Researcher: The target is a HEAT repeat domain-containing protein from Draconibacterium.

Target sequence: MTTLSFLHKNGLIKLTQKRVEQWYRMQDTSKLVFALENGLYDVRLLAAKHLGNLRAVNAVSALRKSLNDKVKLVSLESAQALRKLTNDPVIIAEIDNKLKYWEEEEEKEQNRVINNEVHNEMPKWKKRDWVGIVKEMLKKPMRW

Starting minibinder: MLKEELSDIILEAVDLIKHGDYISARHLMDEFKSLGVSDHYPRLFKLYRKIQAFLDDGVDLDEVFDDD

Predicted complex (target, then binder):
Amino acid sequence: MTTLSFLHKNGLIKLTQKRVEQWYRMQDTSKLVFALENGLYDVRLLAAKHLGNLRAVNAVSALRKSLNDKVKLVSLESAQALRKLTNDPVIIAEIDNKLKYWEEEEEKEQNRVINNEVHNEMPKWKKRDWVGIVKEMLKKPMRW
Amino acid sequence: MLKEELSDIILEAVDLIKHGDYISARHLMDEFKSLGVSDHYPRLFKLYRKIQAFLDDGVDLDEVFDDD
């Protein structure tokens, strides 16, 4: 276990977008890889974008794993980053397969939304800070 | 810590729903289910079920969160 991993796991350091931006300005690709692997989705997304922009060849393995990220935006950004880093036909095929997977998932979701009237309305919840409401219910501290 | 990990998943899913990314929220709910013994964290499990009801059946989130 690395020192950074230990500090993060024990709550001694927080992975925030500001910290990722600082690591990007420092061109610290190893810490950006750590953020890609350990952050919440907004941090993972930003890390993947920056690793692609820095042409960080040491991130290829981590970005390949992030093609399978649960969050679509992170998966797609990882694919874009990989295209900047490599022309390996195995990796290109992995990217193409993942793009097809998300296409199929979008079709399933559109069929579900069409059959559910709540999703076809402009819901009142979009005007409320229910993210903040859930944070209070869970007693989580504010992000950095 | 499992409780904090589950809480983070719930918060991520809520934020993704706010931004209209229901597919990603579903994937996070699948991860929640795979990671937790849901009976050990009843408040988190209640939130999980309410988010699933919205995603699967279109139950209004205002009803879900206003019933606290």

Modeller: The structures and binding effects here are all computed, with nothing measured in an assay.

Researcher: In the binder, Leu16 rests against the target's Tyr41 and Val71, Tyr22 against its His119, and Leu61 against its Trp125 and Trp130. Gly58 only grazes the target. How would you describe the impact of L16W+Y22S+G58Y+L61M?

Modeller: Strongly negative, by prediction, with no reliable placement of the binder. Bulky rings at positions 16 and 58 may crowd the interface, but the swaps can't be separated.

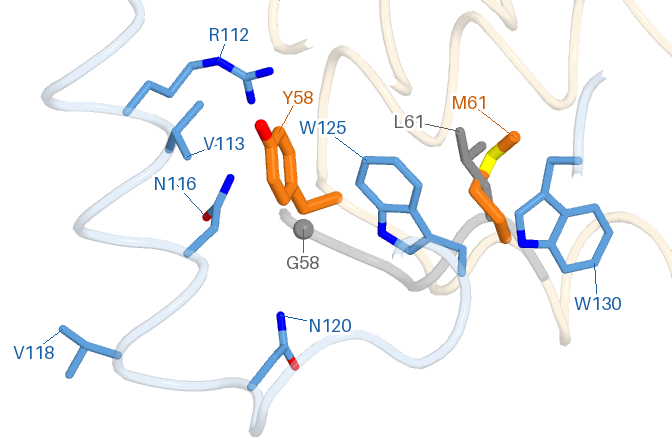
G58Y and L61M near target Asn116, Val118, Trp125 and Trp130, with old side chains gray, new ones orange and target residues blue. Each close-up shows one of several predicted models, with close polar atoms joined by dashes; some don't hold up in repeat predictions, and the text doesn't count them.

Researcher: Back on the starting binder, Glu4 has no steady partner, Ile17 touches target Trp125, and Ile23 meets target Trp102, Glu105, Glu106 and Glu109. E4L+I17N+I23V: good idea or bad?

Modeller: Bad; predicted binding drops. Val23 keeps the same partners and Leu4 finds none, while Asn17 hardly reaches Trp125. A polar amide probably suits that ring less than a hydrophobic side chain does.

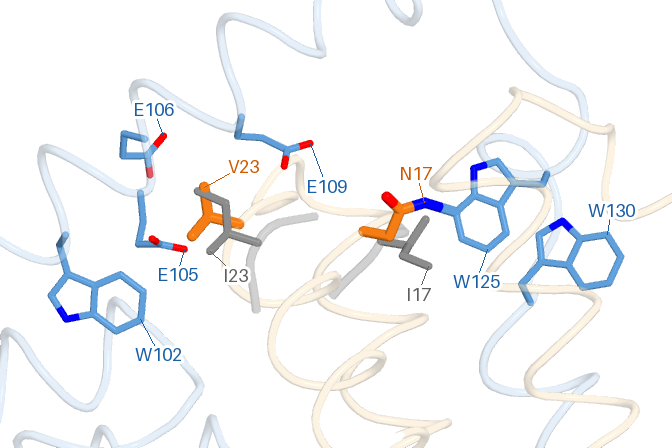
I23V and I17N with target Trp102, Glu105, Glu106, Glu109 and Trp125.

Researcher: Binder Leu11 lies against target Val134, Lys135 and Leu138, and Leu16 against Tyr41 and Val71. His19 brushes Tyr41, while Asp62 touches Lys124 and Trp125 and salt-bridges Arg128. Does L11W+L16Y+H19M+D62E tend to improve or spoil binding?

Modeller: It spoils predicted binding badly, leaving the binding mode uncertain. Large aromatics may not fit where these helix 1 leucines sit.

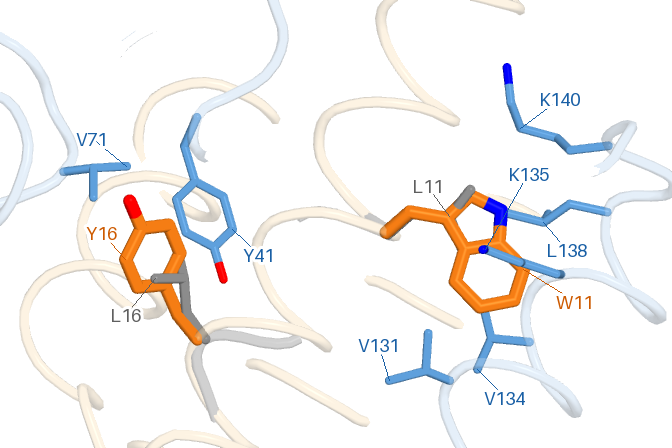
L11W and L16Y laid onto the earlier pose, near target Tyr41, Val71, Val134, Lys135 and Leu138.

Researcher: Binder Tyr22 contacts target His119, Ile23 sits by Trp102 and its neighbouring glutamates, and Asp60 skims Trp125. What is the impact of Y22T+I23V+D60S?

Modeller: Positive, the prediction says, and this variant becomes the current lead. Thr22 hydrogen-bonds to target Glu109, Val23 preserves its contacts, and Ser60 has no steady partner. The hydroxyl meeting a carboxylate may help, though it isn't isolated. Val23 now looks an unlikely cause of the earlier drop.

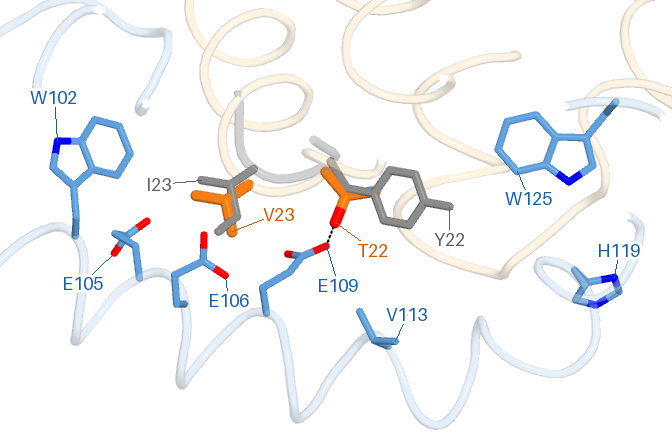
I23V and Y22T with target Trp102, Glu105, Glu106, Glu109 and His119.

Researcher: Thr22 now bonds to target Glu109. Binder Lys18 lightly touches Trp125, Lys126 and Arg128, and His40 grazes Arg143 and Trp144. K18Q+T22Y+H40E: good idea or bad?

Modeller: Neither, really. Predicted binding holds steady, so the current lead stays. Tyr22 touches Glu109 without the hydrogen bond, Gln18 bonds to Arg128's backbone and meets Trp130, and Glu40 has no lasting contact. Either the changes offset each other or Thr22's bond matters little.

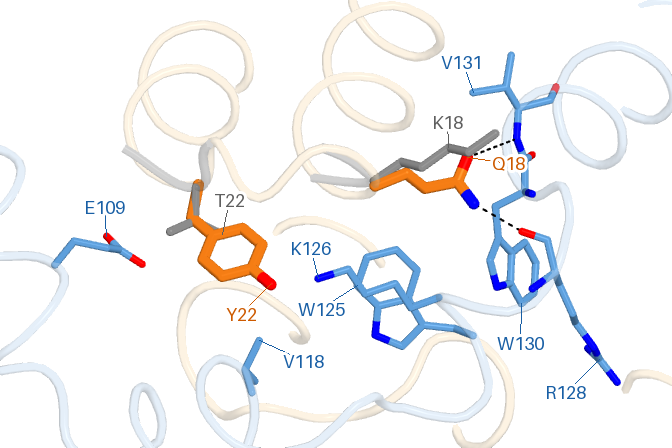
K18Q and T22Y with target Glu109, Arg128 and Trp130.

Researcher: Binder Glu12 touches target Leu40, hydrogen-bonds to Tyr41's backbone and salt-bridges Arg44. Ile17 meets Trp125, Glu31 meets Lys70, and Leu47 meets Leu138. Does E12K+I17L+E31Q+L47N improve or spoil binding?

Modeller: It's expected to spoil it severely, and no dependable complex emerges. Lys12 would bring positive charge to Arg44, and Asn47 would put a polar group against Leu138.

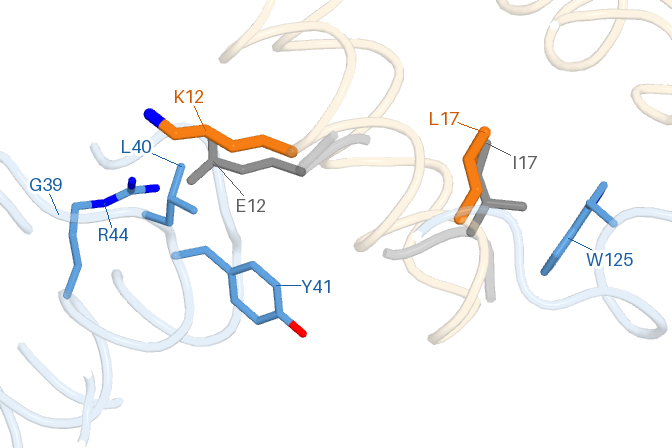
E12K and I17L near target Leu40, Tyr41, Arg44 and Trp125.

Researcher: Binder Val23 sits among target Trp102 and the glutamates, Glu31 by Lys70, and Leu61 on Trp125 and Trp130. Asp66 pairs with Arg128. How would you describe V23D+E31R+L61R+D66V?

Modeller: Very negative in the model, which can't place the binder with confidence. Charge is a plausible cause: Asp23 would face acids, Arg31 would face a lysine, and Val66 can't form a salt bridge.

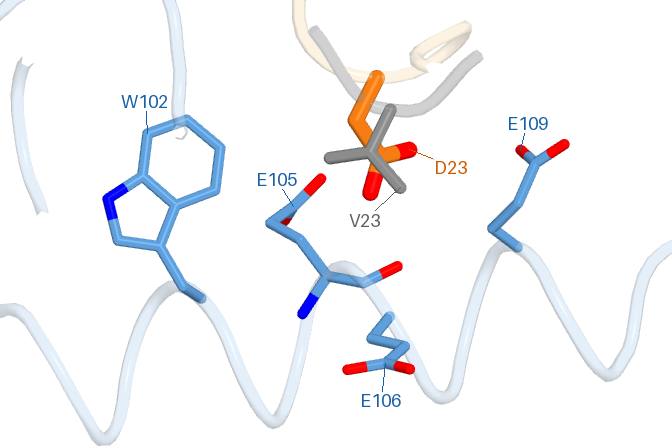
V23D with target Trp102, Glu105, Glu106 and Glu109.

Researcher: Binder Arg26 salt-bridges target Glu109 but lies close to the positive Arg112. Ile17 touches Trp125, and Phe65 covers Trp130, Val134 and Met137. I17F+R26E+F65S: good idea or bad?

Modeller: Bad; predicted affinity falls sharply and the binder shifts. Glu26 pairs with Arg112 but now sits near the negative Glu109, trading one repulsion for another. Phe17 and Ser65 have no steady partners, so lost hydrophobic contact is the likelier cost.

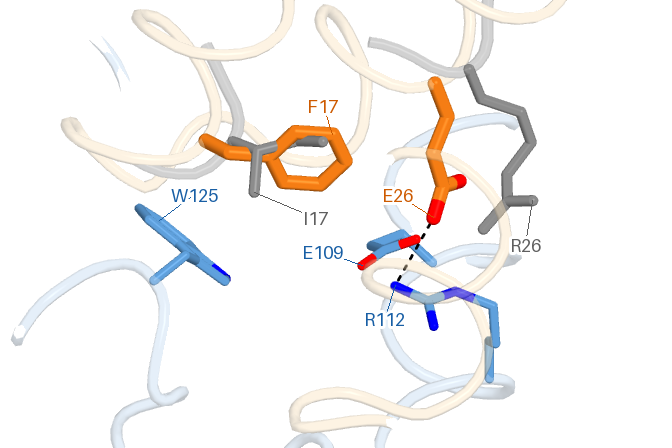
R26E and I17F with target Glu109, Arg112 and Trp125.

Researcher: Binder Glu5 and Glu63 make no steady contact, Ser7 brushes target Leu138, and Asp62 touches Trp125 and pairs with Arg128. Does E5K+S7K+D62E+E63V tend to improve or spoil binding?

Modeller: It improves predicted binding, and becomes the current lead. Lys7 hydrogen-bonds to Leu138's backbone and lies against Trp144. Glu62 keeps the salt bridge and reaches Trp130, while Lys5 and Val63 stay free. Binder Arg43 also gains backbone bonds to target Arg143 and Trp144, though Leu11 loses some hydrophobic contact. Longer side chains and a grip on the target's tail may share the credit.

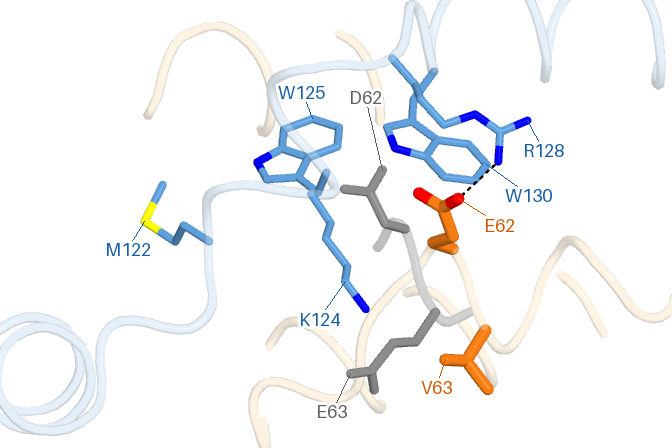
D62E and E63V near target Trp125, Arg128 and Trp130.

Researcher: Binder Ser24 touches target Val71 and bonds to Lys72's backbone. Arg43 holds the tail from Met142 to Trp144, and Glu62 contacts Arg128 and Trp130. What is the impact of S24N+R43K+E62A?

Modeller: Heavily negative, as computed, with no trustworthy pose. Asn24 may be too large so close to the target's backbone, and Ala62 can't keep the salt bridge.

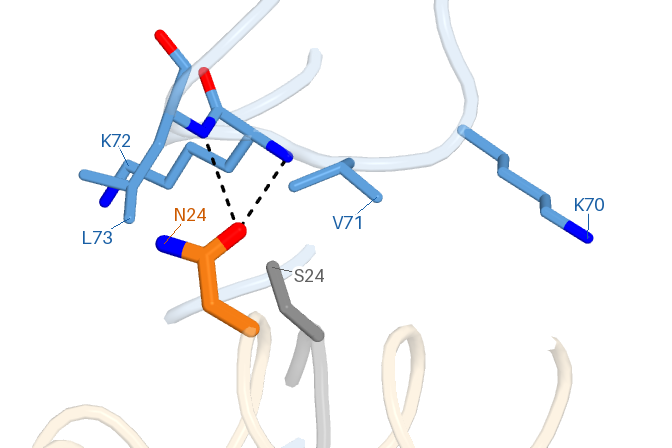
S24N beside target Lys70, Val71, Lys72 and Leu73.

Researcher: Binder Asp15 hydrogen-bonds to target Tyr41 and touches Val131. Val23 adjoins Trp102 and the glutamates, Ser24 bonds to Lys72's backbone, and Glu4 is free. E4D+D15T+V23L+S24K: good idea or bad?

Modeller: Bad; predicted binding falls steeply and the placement is unresolved. Lys24 would put bulk and positive charge beside Lys70 and Lys72, while Thr15 might miss Tyr41.

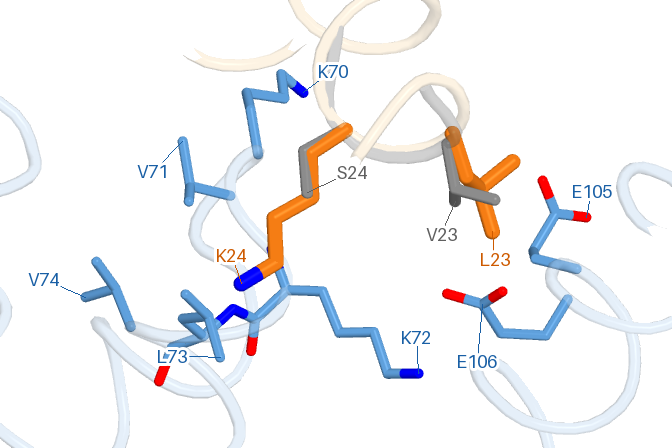
V23L and S24K laid onto the earlier pose, near target Lys70, Lys72, Glu105 and Glu106.

Researcher: Binder Asp8 touches target Leu40, while Leu16 and Ser24 both meet Val71, with Leu16 also on Tyr41. Does D8E+L16V+S24N improve or spoil binding?

Modeller: These modest swaps are predicted to spoil it greatly, and no convincing pose remains. Asn24 recurs, which hints at a tight fit for serine, but the shorter Val16 could also leave a gap.

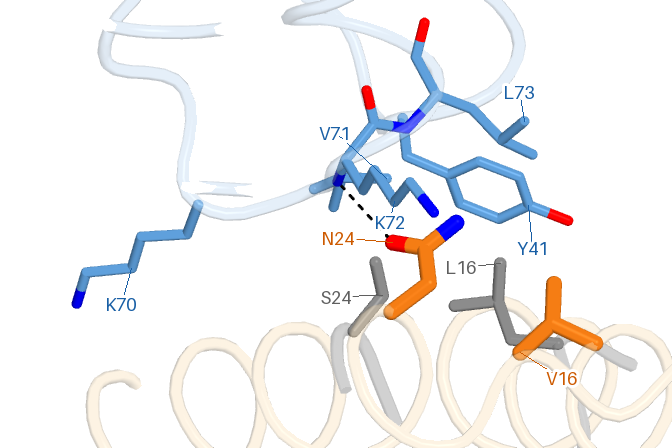
S24N and L16V with target Tyr41, Val71 and Lys72.

Researcher: Binder Ile10 skims target Val134 and Leu138, Ile17 contacts Trp125, Glu31 contacts Lys70, and Pro42 grazes Trp144. How would you describe I10D+I17F+E31M+P42G?

Modeller: Strongly negative in the prediction, with the binder's position in doubt. Asp10 would bring charge to a hydrophobic patch, and Met31 removes an acid beside Lys70. Disturbance of the binder's own fold is also possible.

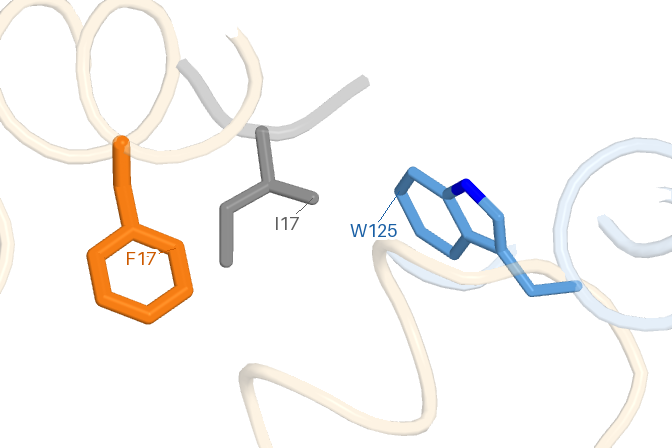
I17F laid onto the earlier pose, beside target Trp125.

Researcher: Binder Leu44 lies on target Trp144, their backbones hydrogen-bonded. Glu62 meets Arg128 and Trp130, and Phe65 covers Trp130, Val134 and Met137. L44N+E62A+F65V: good idea or bad?

Modeller: Bad; modelled binding drops. Asn44 leaves Trp144, Ala62 loses the salt bridge, and binder Lys7 loses its bond to Leu138. Val65 still touches Trp130 and Met137, with Ile133 replacing Val134. Keeping some hydrophobic contact there may limit the damage.

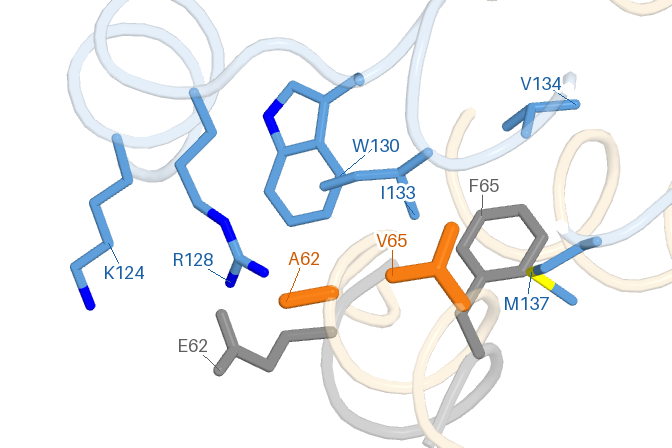
F65V and E62A with target Arg128, Trp130, Ile133, Val134 and Met137.

Researcher: Binder Leu16 rests on target Tyr41 and Val71, Leu44 on Trp144, and Phe65 on the Trp130 patch. Does L16R+L44F+F65R tend to improve or spoil binding?

Modeller: It tends to spoil it in the model, and the binder moves. Phe44 keeps Trp144 and adds Leu138, but neither arginine finds a steady partner. Charged groups are probably poor substitutes on those hydrophobic surfaces.

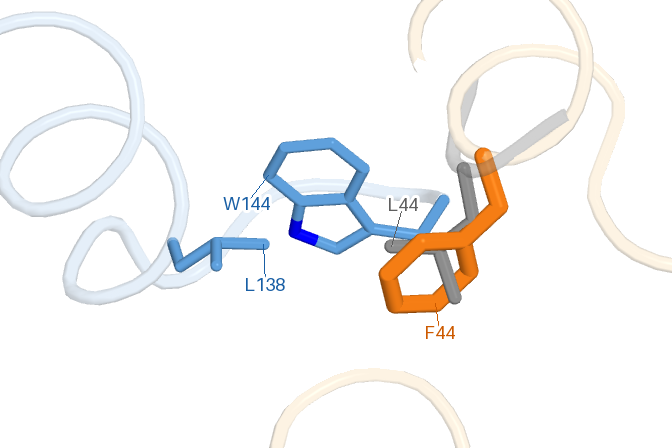
L44F with target Leu138 and Trp144, the old binder laid onto the new pose.

Researcher: Binder His27 touches target Lys70, Trp102 and Glu105 and hydrogen-bonds to Tyr101. Glu62 pairs with Arg128, Leu55 grazes Arg112, and Glu4 is free. What is the impact of E4M+H27Y+L55I+E62T?

Modeller: Very negative, by prediction. Tyr27 bonds to both Tyr101 and Glu105, Met4 and Ile55 have no steady partners, and Thr62 loses Arg128 and Trp130. The contacts don't explain so large a fall.

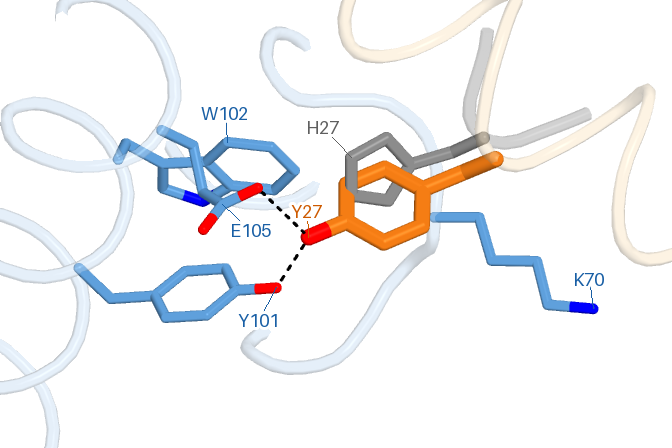
H27Y with target Lys70, Tyr101, Trp102 and Glu105.

Researcher: Binder Lys7 holds target Leu138 and Trp144, Lys18 touches Trp125 and Val131, Thr22 bonds to Glu109, and Met1 is free. M1S+K7E+K18V+T22K: good idea or bad?

Modeller: Bad; expected affinity falls. Glu7 retains only a touch on Leu138, Val18 moves to Trp130, and Lys22 meets Glu109 without a salt bridge. Binder Arg43 also loses its bonds to the tail. The combined loss of hydrogen bonds may be responsible.

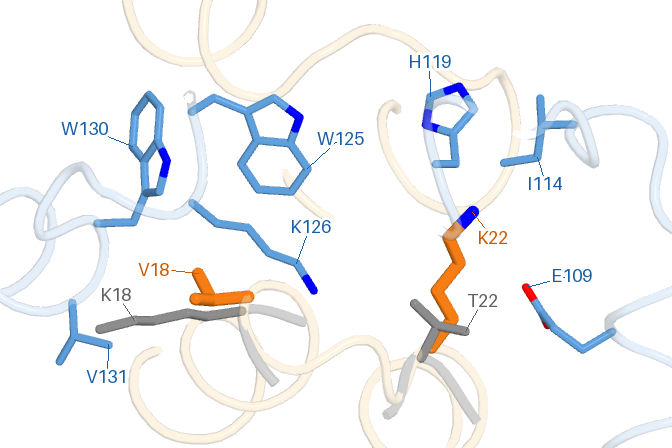
K18V and T22K with target Glu109, Trp125, Trp130 and Val131.

Researcher: Binder Leu11 now touches only target Lys135. Lys18 meets Trp125 and Val131, Glu62 meets Arg128 and Trp130, and Met1 is free. Does M1Q+L11F+K18Y+E62D improve or spoil binding?

Modeller: Seemingly neither, as predicted, so the current lead stays. Phe11 adds Leu40 and Val131, and Tyr18 lies on Trp125 and Lys126. Asp62 loses the salt bridge, and binder Arg43 trades its tail bonds for one to Met137's backbone. Aromatic contact may compensate, so neither lost interaction looks indispensable.

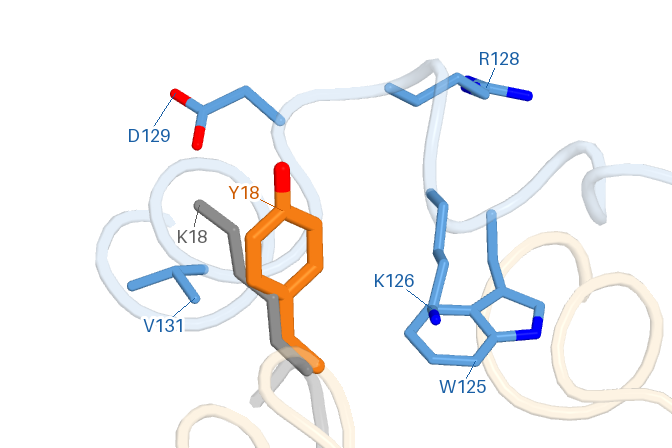
K18Y with target Trp125, Lys126 and Val131.

Researcher: Binder Glu12 engages target Leu40, Tyr41 and Arg44, and Leu16 rests on Tyr41 and Val71. His27 bonds to Tyr101 beside Trp102, and Leu61 touches Trp130. How would you describe E12M+L16W+H27S+L61V?

Modeller: Strongly negative, the model says, with a displaced binder. Met12 touches Tyr41 but loses the salt bridge, Trp16 moves to Leu73, and Ser27 bonds to Lys70's backbone instead. Val61 keeps Trp130, but binder Asp15 lets go of Tyr41. The network around Tyr41 seems to come apart.

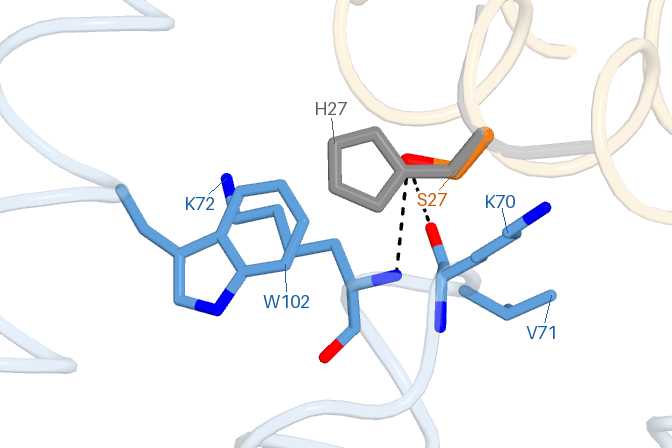
H27S with target Lys70, Val71, Lys72 and Trp102, the old binder laid onto the new pose.

Researcher: Which design comes out best overall?

Modeller: The current lead, carrying Y22T+I23V+D60S and E5K+S7K+D62E+E63V. It's predicted to bind better than the start, with a confidently modelled interface.

Final sequence: MLKEKLKDIILEAVDLIKHGDTVSARHLMDEFKSLGVSDHYPRLFKLYRKIQAFLDDGVSLEVVFDDD

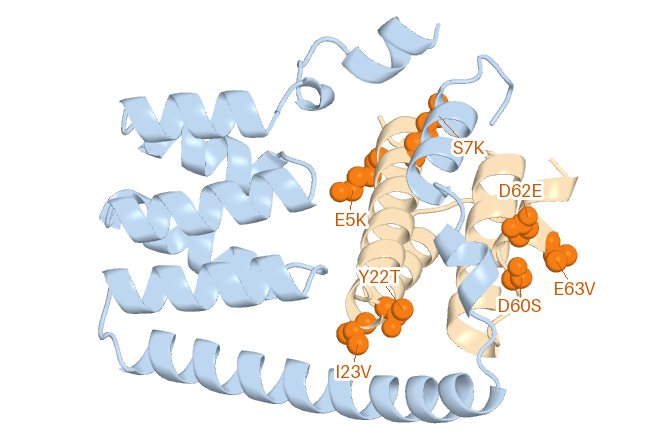
The final complex, with the target pale blue, the binder pale orange and side chains that differ from the start as orange spheres.

Researcher: What does this target want from a binder?

Modeller: The swaps all come in groups, so each preference is an inference. On binder helix 1, the predictions favor acidic Glu12 and Asp15 facing target Arg44 and Tyr41, with leucine at 16 between Tyr41 and Val71. Hydrophobic Val14, Ile17, Leu61 and Phe65 cover the target's Trp125, Trp130 and Val134 region.

On helix 2, they favor valine or isoleucine at 23, a small serine at 24 against target Lys72's backbone, histidine at 27 by Tyr101, and glutamate at 31 by Lys70. Binder Thr22, Lys7 and Glu62 accompany the predicted gains, reaching Glu109, the tail and Arg128 respectively, while position 18 tolerates some variety.

The predictions argue against resizing binder position 16, enlarging 24, putting polar or charged groups at 17 or 65, and setting like charges against the target's Arg44, Lys70 or the glutamates around Trp102.